This post follows a nanobody, a single-domain antibody fragment, as it is changed a few residues at a time against a YokE-like PH domain-containing protein from Clostridia. Every structure and every outcome here is computed; nothing has been measured in a lab, so whether any of these designs really binds is unknown.

Target sequence: MDFAMSVLKEDENILASLKCNLKSFIDFTIVDENGVLLVTDTRVLFCKYIGRNLSVVHNFDYKLITSFNLKEDDDKNKYIIFKYNGDRVKITNIQSGDILKVCEVISNKQRVL

Starting nanobody: QVQLVESGGGLVQAGGSLRLSCAASGYLFNVFAFGWFRQAPGKEREGVAAMSSDGGRTLYADSVKGRFTISRDKGKNTVYLQMDSLKPEDTATYYCAAFDDSDDSKDFVHWGQGTQVTVSS

The predicted pose of the binder on its target:
């Protein structure tokens, strides 16, 4: 996570993160990538590694995240599904991170908005 | 198992029209969003047109707005791309894609094999 500072704004803090795959189709952009979901005090980022650096793939505004759900597949593996401005986003293959904290932060940020 | 088969490509003169079809297998047609993409030799694949799973939202690339129309036929499980006023720069392989928009599945995308469109001057 030390490389995350290169993608954050000044005074932006990471509240939770997941090492995972993201699948989305937003505005003709197809993402099916392994990377890091960063849940910050201002937004949600999905980033992939390019060499030793992180590159932002998605910048999600909390107020446009709807229908956020934590799910389990038949093998008891957890995954996350939500809509972003009406488009489906799926977080799968969660390899590490605090899933419950991610869900808590997103829920709390949407309640304030 | 979803399969997509594109058809309707071919050679056409500039200013002409083609209608591409994407026949989708089966039982999940109503839970998919659809997109048409194209790739010319030496270029990156680009989105052309897309339609939400309920058909209520469509999106077009700026380069094709007013010339191309995406539509679907629920009874035939088929998505179409009507291409009018074709230009040489529309020459590409066109791909249909289906995106799983359901809220209880982690499945994502299925691609067709592509159909060639060639627009001559």
């Amino acid at each position: 996570m030390d490389f995350a500072m290169s993608v954050l704004k000044e005074d932006e803090n990471i509240l939770a993160s997941l090492k995972c795959n993201l699948k989305s189709f937003i505005d003709f952009t197809i993402v099916d990538e392994n990377g890091v979901l960063l849940v910050t005090d201002t937004r949600v980022l999905f980033c992939k590694y390019i060499g030793r650096n992180l590159s932002v793939v998605h910048n999600f505004d909390y107020k446009l995240i709807t229908s956020f759900n934590l799910k389990e597949d038949d093998d008891k593996n957890k995954y996350i599904i939500f809509k972003y401005n009406g488009d489906r986003v799926k977080i799968t293959n969660i390899q590490s991170g605090d899933i419950l904290k991610v869900c808590e932060v997103i829920s709390n940020k949407q309640r304030v908005l | 198992q979803v399969q997509l088969v594109e058809s309707g490509g071919g050679l056409v003169q500039a200013g002409g029209s083609l209608r591409l079809s994407c026949a989708a297998s089966g039982y999940l047609f109503n839970v998919f969003a659809f997109g048409w993409f194209r790739q010319a030799p030496g270029k990156e694949r680009e989105g052309v047109a897309a339609m939400s799973s309920d058909g209520g939202r469509t999106l077009y690339a700026d380069s094709v707005k007013g010339r191309f129309t995406i539509s679907r036929d629920k009874g035939k499980n088929t998505v179409y791309l009507q291409m009018d006023s074709l230009k040489p720069e529309d020459t590409a392989t066109y791909y249909c894609a289906a995106f799983d928009d359901s809220d209880d599945s982690k499945d994502f995308v299925h691609w067709g094999q592509g159909t060639q469109v060639t627009v001559s001057s």

Residues are numbered sequentially along each chain as shown, not by an antibody scheme. In its predicted pose, the starting design sits over a greasy patch on the target formed by F25, F28 and I30, with charged residues around it. The binder's F99 and F108, both in CDR3, pack against this region, joined by F37 and W111 from the framework and A50 and L59 from CDR2. Around them are salt bridges: binder R57 with target D87, D100 with K90, D101 with K83, and K106 with D73. The CDR3 backbone adds hydrogen bonds to the target's K90 and R88. Each candidate below is compared with the parent, the best design so far.

Q: F99 sits in CDR3 and packs on the target's F25 and I30. What does the substitution F99Y do, keeping the ring but adding a hydroxyl?

A: Predicted affinity is far lower, and the parent stays. The model finds no placement it trusts, so there are no new contacts to read. A likely reason is that the hydroxyl brings polarity into a greasy contact.

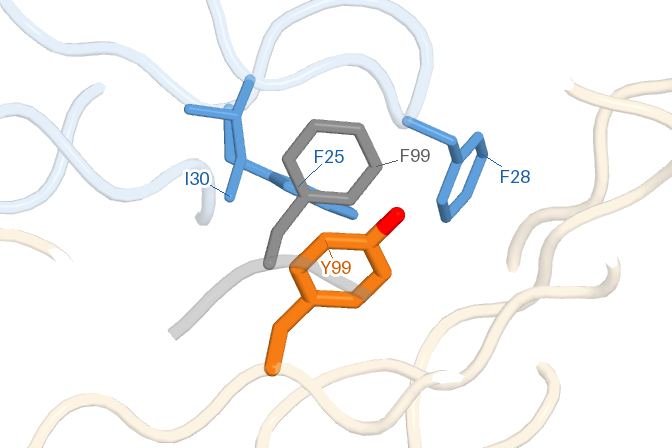
The F99Y substitution, with the old side chain in gray, the new one in orange and the target's F25, F28 and I30 in blue. The close-ups each come from a single predicted structure, whose polar contacts are dashed; the description keeps to bonds found in a majority of the models.

Q: Over in CDR2, L59 packs on the target's D27 and F28. How does the parent respond to L59W, a much larger side chain?

A: The substitution is predicted to be severely damaging, so the parent is kept. Again the predicted pose is too uncertain to give contacts. Tryptophan's bulk may simply be too much for the space leucine fills.

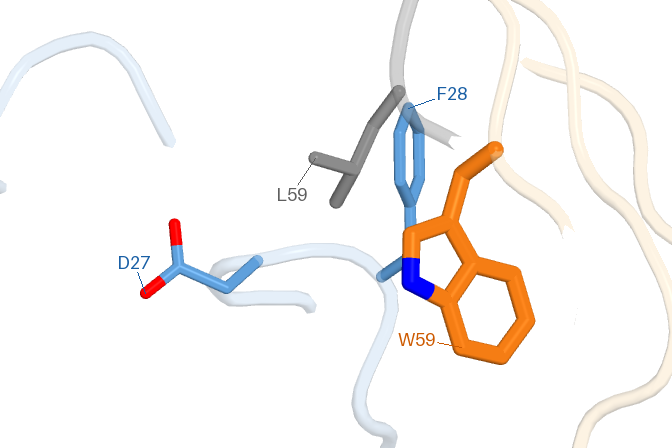
L59W beside the target's D27 and F28.

Q: Back at F99, against the target's F25 and I30, what about F99H, which swaps the phenyl ring for a smaller, more polar one?

A: This candidate underperforms the parent in silico by a wide margin and is dropped. No reliable arrangement emerges at the interface. As with tyrosine, added polarity beside F25 and I30 is the plausible problem.

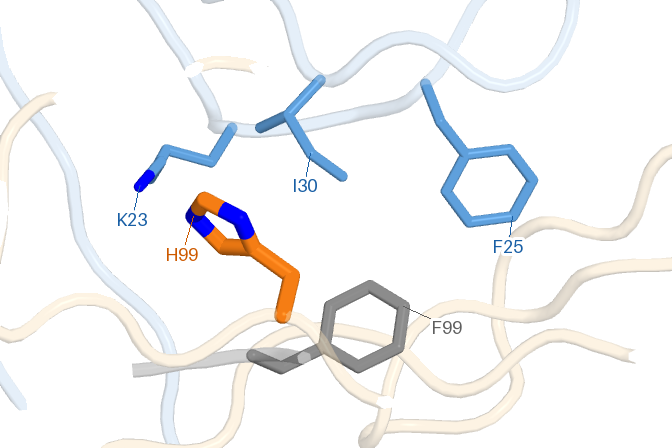
F99H near the target's K23, F25 and I30.

Q: Three CDR3 substitutions now arrive together: D100E, D103A and D107W. D100 pairs with the target's K90 through a salt bridge and a backbone hydrogen bond, D107 also reaches K90 through its backbone, and D103 lies near K71, I81 and R88 without a firm contact. What is the combined effect?

A: Predicted binding is much weaker, and the parent carries on. The model cannot place the candidate with confidence. Removing two acids next to a lysine-rich and arginine-rich surface may contribute, but the three changes cannot be separated.

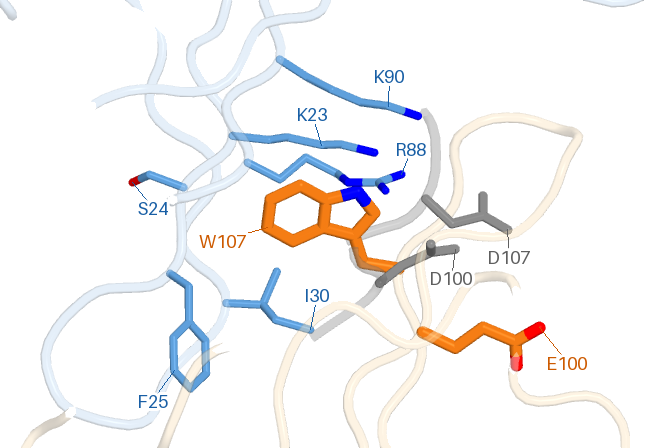
D107W and D100E, with the target's K23, S24, F25, I30, R88 and K90.

Q: F108, near the end of CDR3, packs on the target's K23, S24 and F25. Can F108I, still greasy but no longer aromatic, take its place?

A: Not according to the prediction: affinity comes out far lower, and the parent is retained. No dependable pose is available for comparison. Isoleucine is smaller and lacks the ring, so it probably covers this area less well.

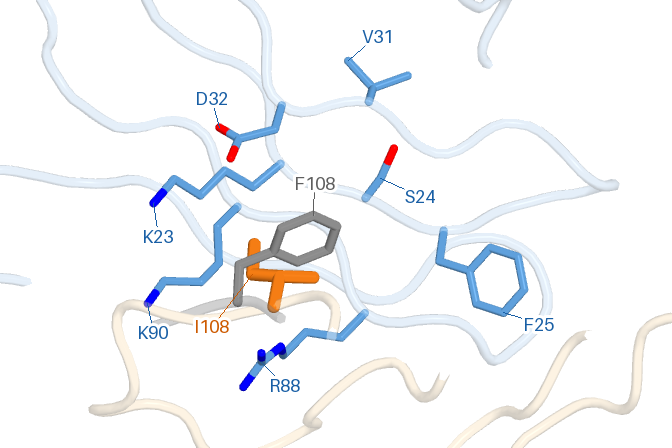
F108I with nearby target residues including K23, S24, F25 and K90.

Q: F99 comes up once more, with the same F25 and I30 contacts on the target. What follows from F99S, a small, polar side chain?

A: The parent outperforms it in silico by a large margin and stays in place. The binding arrangement is left unresolved. Serine offers little greasy surface and adds a hydroxyl, a poor match for what phenylalanine was touching.

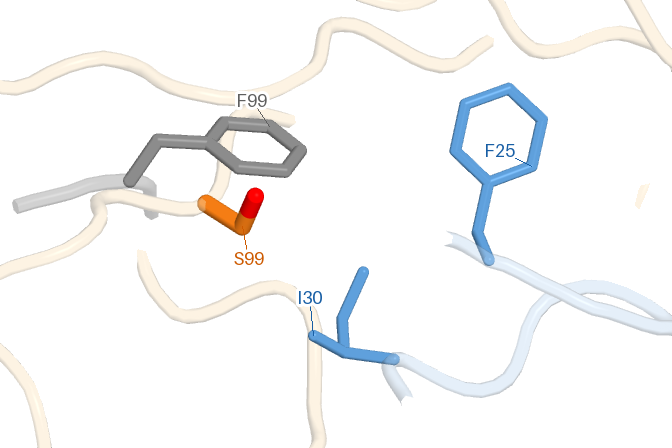
F99S facing the target's F25 and I30.

Q: The next candidate combines L59Y, F99K and S105W. L59 packs on the target's D27 and F28, F99 on F25 and I30, and S105 makes a backbone hydrogen bond to K90. How does the set fare?

A: It is predicted to be strongly damaging, and the parent remains. The model commits to no clear pose. A charged lysine in place of F99, facing greasy residues, is one likely contributor, though the set does not isolate it.

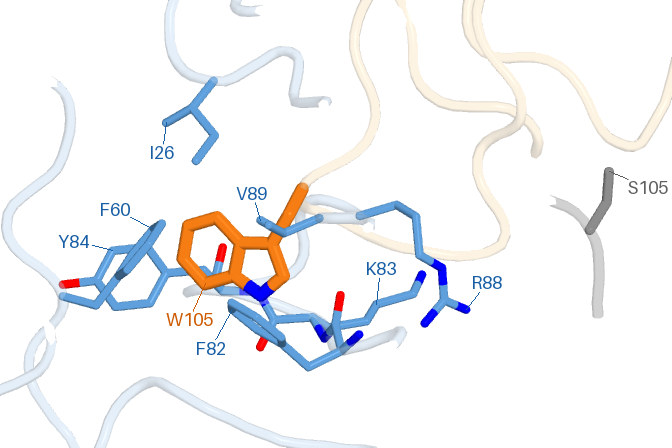
S105W, laid onto the earlier design's pose, among target residues including K83, Y84 and R88.

Q: What about S102L, D103L and K106R, all in CDR3? S102 and D103 make only loose contact with the target, while K106 forms a salt bridge with D73 and packs on Y79 and T92.

A: Predicted affinity is lower, and the parent is not replaced. This time the pose is readable, and it has shifted. L102 gains a backbone hydrogen bond to K90 and L103 packs on Y79, but R106 loses the D73 salt bridge, and the salt bridges from D100 to K90 and D101 to K83 also go. That lost charge pairing may outweigh the gains.

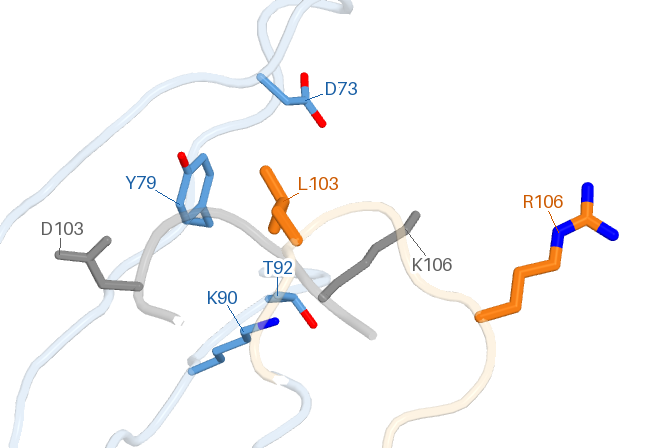
D103L and K106R, with the old binder laid onto the new pose, near the target's D73, Y79, K90 and T92.

Q: A33, in CDR1, has no steady contact with the target. What does the slightly larger A33V change?

A: It is predicted to be advantageous, and this candidate becomes the new parent. V33 now packs on the target's F25. The pose shifts too: F32 packs on R88, and the R57 side chain hydrogen-bonds to the backbone of N85 and packs on G86, while D100 loses its contacts with K90 and D101 its salt bridge with K83. The extra greasy contact with F25 is a reasonable explanation, since this is a single substitution.

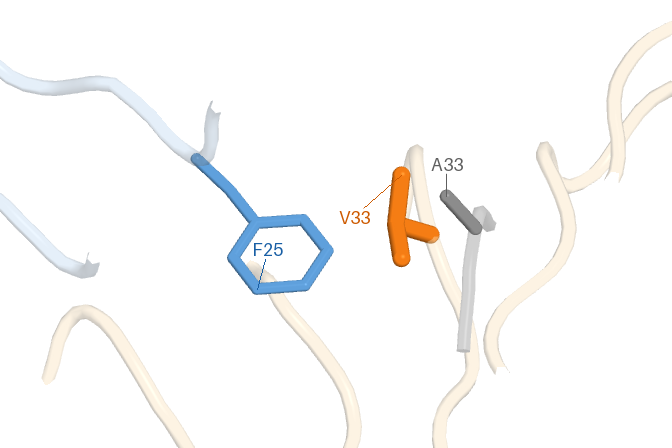
A33V next to the target's F25.

Q: In the new parent, A50 packs on the target's F25, R57 pairs with D87 and also contacts N85 and G86, and D101 forms a salt bridge with R88 and contacts K90. What happens with A50W, R57N and D101Y together?

A: Predicted binding is far weaker, so the A33V parent holds. W50 does reach F25, F28 and D87, and the Y101 side chain hydrogen-bonds to the backbones of F25 and R88. N57, however, has no steady contact. Losing the salt bridges to D87 and R88 may cost more than the new packing returns.

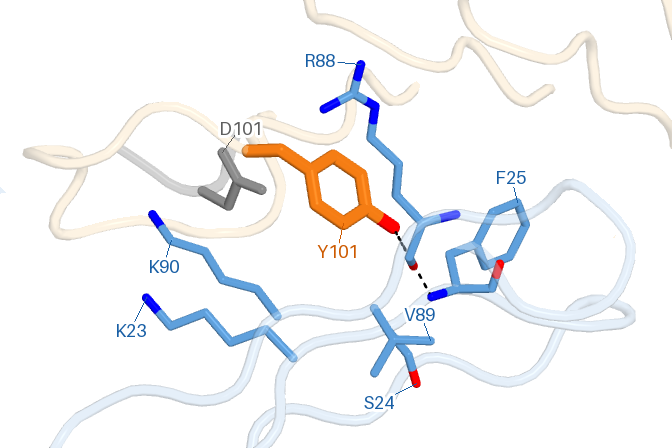
D101Y and the surrounding target residues, including F25, R88 and K90.

Q: D104, in CDR3, has no steady contact with the target. Does D104S, which removes a negative charge, matter?

A: Barely: it is predicted to be tolerated, with affinity about the same, and the parent stays. S104 contacts D73 and Y79, and D103 gains a backbone hydrogen bond to K90. Elsewhere, F37 no longer packs on F25, and D101 gives up its backbone hydrogen bond to K90. Gains and losses may roughly cancel.

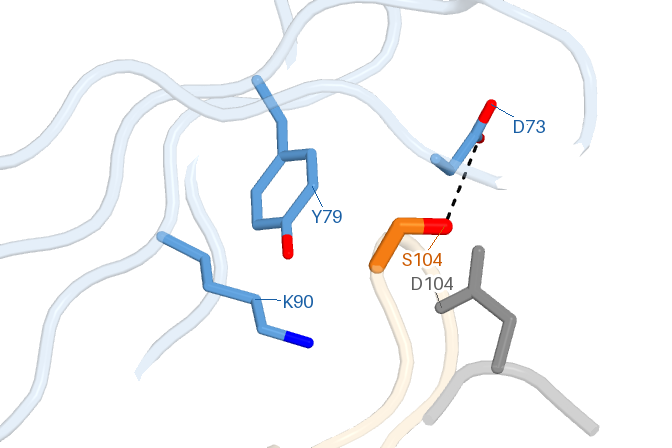
D104S, with the old binder laid onto the new pose, near the target's D73, Y79 and K90.

Q: Next come F32L, R57G and D104Q. F32 packs on the target's R88, R57 holds D87, N85 and G86, and D104 again starts without a steady contact. What is the result?

A: This candidate falls far below the parent in silico and is set aside. L32 and G57 make no steady contact, and Q104 sits only loosely near K71, Y79 and I81. D100 does regain its salt bridge with K90. Glycine has no side chain to pair with D87, a likely part of the loss, though the substitutions are not tested apart.

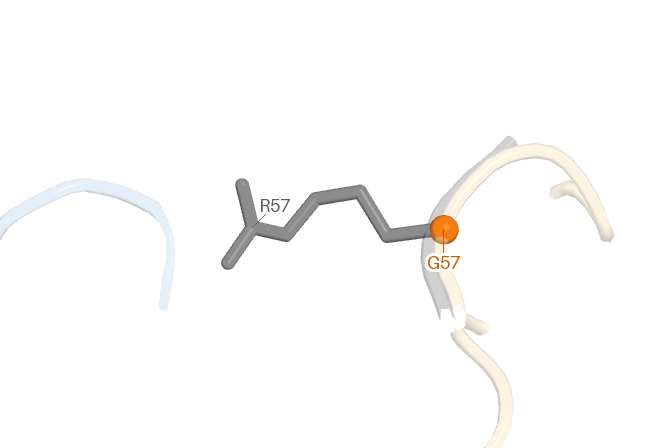
R57G, with the old binder laid onto the new pose and no target residue close enough to be drawn.

Q: What of F29D, D54G and D101L? F29 and D54 have no steady target contact, while D101 forms a salt bridge with R88 and contacts K90.

A: Predicted affinity is higher, and the trio becomes the new parent. D29 and G54 make backbone hydrogen bonds to K83 and D87. L101 packs on K23, I30 and K90 and bonds to R88 through its backbone. F32 now packs on S24, F25 and I30, although R57 loses N85 and G86. Trading a charge for greasy contact at 101 may help, but the credit belongs to the group.

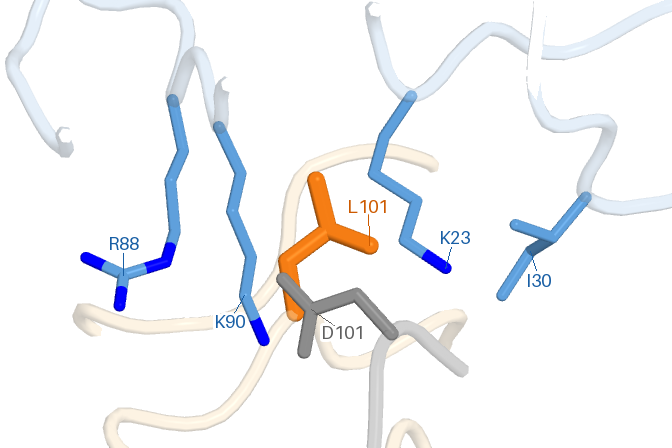
D101L with the target's K23, I30, R88 and K90.

Q: N30 hydrogen-bonds to and packs on the target's R88, while G54 and S102 make backbone hydrogen bonds to D87 and K90. What do N30D, G54K and S102Y do to them?

A: They lower predicted affinity, and the parent is kept. On paper the contacts look richer: D30 forms a salt bridge with R88, K54 reaches N85, G86 and D87, and Y102 keeps its backbone bond to K90. F32 does stop packing on R88, but the contacts do not clearly explain the drop.

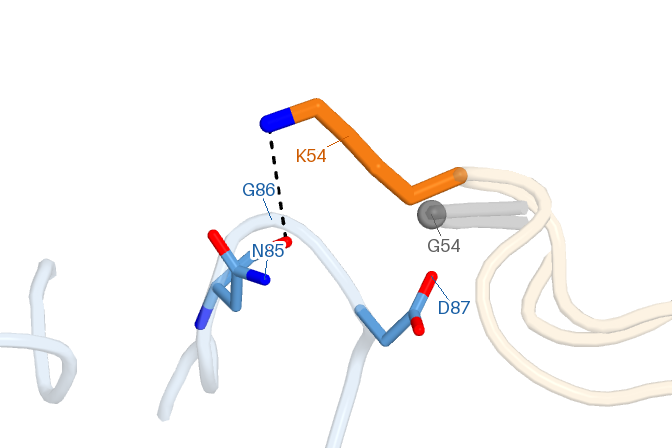
G54K near the target's N85, G86 and D87.

Q: Now N30S, S52H and D104S. N30 contacts R88, S52 hydrogen-bonds to D87, and D104 bonds to K90 through its backbone while its negative charge lies close to the target's D74. How does this set compare?

A: It outperforms the parent in silico and replaces it. S30 still packs on R88, H52 has only loose contact with F25 and D87, and S104 keeps the backbone bond to K90. S105 gains hydrogen bonds to D74 and D75. Relieving the repulsion between D104 and D74 is a plausible factor, but the set does not prove it.

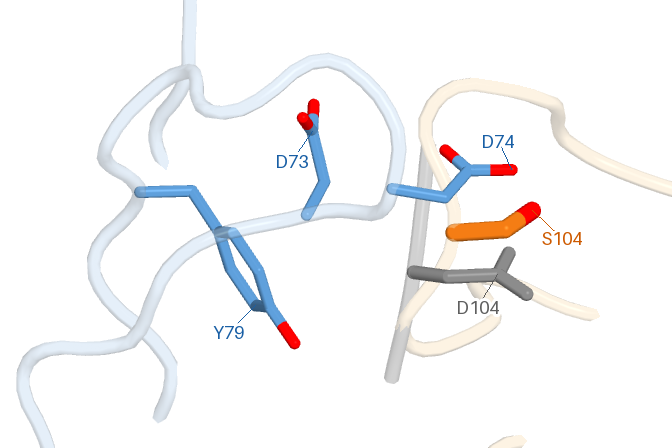
D104S near the target's D73, D74 and Y79.

Q: With S30 on R88, L59 on F25 and F28, and D103 in salt bridges with K71 and R88 plus hydrogen bonds to Y79, what do S30D, L59P and D103G bring?

A: Weaker predicted binding, so the parent stands. D30 and D29 both form salt bridges with R88, and D29 also pairs with K83. But P59 loses F28, G103 keeps only a loose touch on Y79, and the backbone bonds from L101 to R88 and S102 to K90 vanish. Glycine cannot replace D103's charge, which probably contributes.

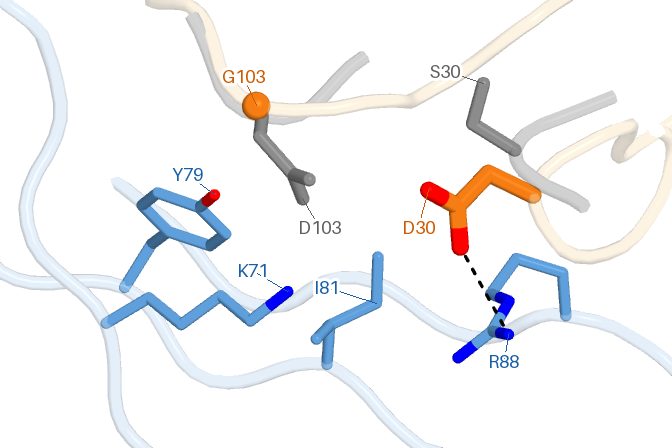
D103G and S30D with the target's K71, Y79, I81 and R88.

Q: Finally, G55L, L59R and F99I. G55 lies loosely near D87, L59 packs on F25 and F28, and F99 on F25 and I30. Where does this leave the design?

A: With lower predicted affinity, and the parent unchanged. I99 keeps both of its partners, and L55 packs on N85 and gains a backbone bond to D87. R59, though, only grazes F28, and R57 loses its salt bridge with D87. A charged side chain suits greasy F25 and F28 poorly, a likely part of the decline.

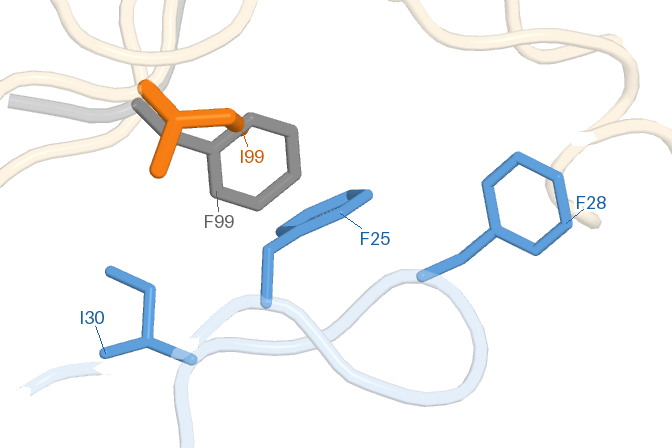
F99I beside the target's F25, F28 and I30.

The overall best is therefore the candidate that brought in N30S, S52H and D104S, on top of A33V, F29D, D54G and D101L. Its predicted binding is far stronger than the starting design's, and its interface is modelled with confidence.

Final design: QVQLVESGGGLVQAGGSLRLSCAASGYLDSVFVFGWFRQAPGKEREGVAAMHSGGGRTLYADSVKGRFTISRDKGKNTVYLQMDSLKPEDTATYYCAAFDLSDSSKDFVHWGQGTQVTVSS

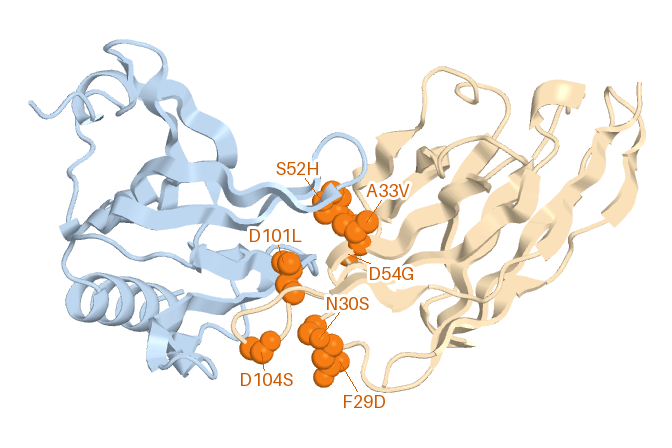
The whole final complex, with the target in pale blue, the binder in pale orange and the side chains that differ from the start as orange spheres.

What does this target want from a binder? The predictions favor a greasy core over F25, F28 and I30, supplied by F32, V33, A50, L59, F99 and L101. Position 99 is the most clearly tested: tyrosine, histidine and serine are each far worse alone, so phenylalanine is favored and polarity is best avoided. Isoleucine keeps the contacts, but only in a losing group. At 59, leucine is favored; tryptophan alone is far worse, and the other replacements lose only in combinations. Valine at 33 is the one gain seen in isolation. Phenylalanine at 108 also looks worth keeping, although it is not among the final design's main contacts.

Around that core, the predictions favor charges opposite to the target's: arginine at 57 for D87, and an acid at 103 for K71 and R88. Replacements at both positions lose, but always alongside other changes. Backbone hydrogen bonds matter too, from D29 to K83, G54 to D87, and S102 and S104 to K90, so the loop's shape deserves as much care as its side chains. Near the acidic D73, D74 and D75, a small, neutral serine at 104 and 105 fits the final pose. Serine at 104 is neutral alone and part of a winning set later.

Finally, more contacts do not guarantee a better prediction. Aspartate at 30 gains a salt bridge with R88 twice, each time in a losing group, while the starting salt bridges from D100 and K106 are absent from the final interface.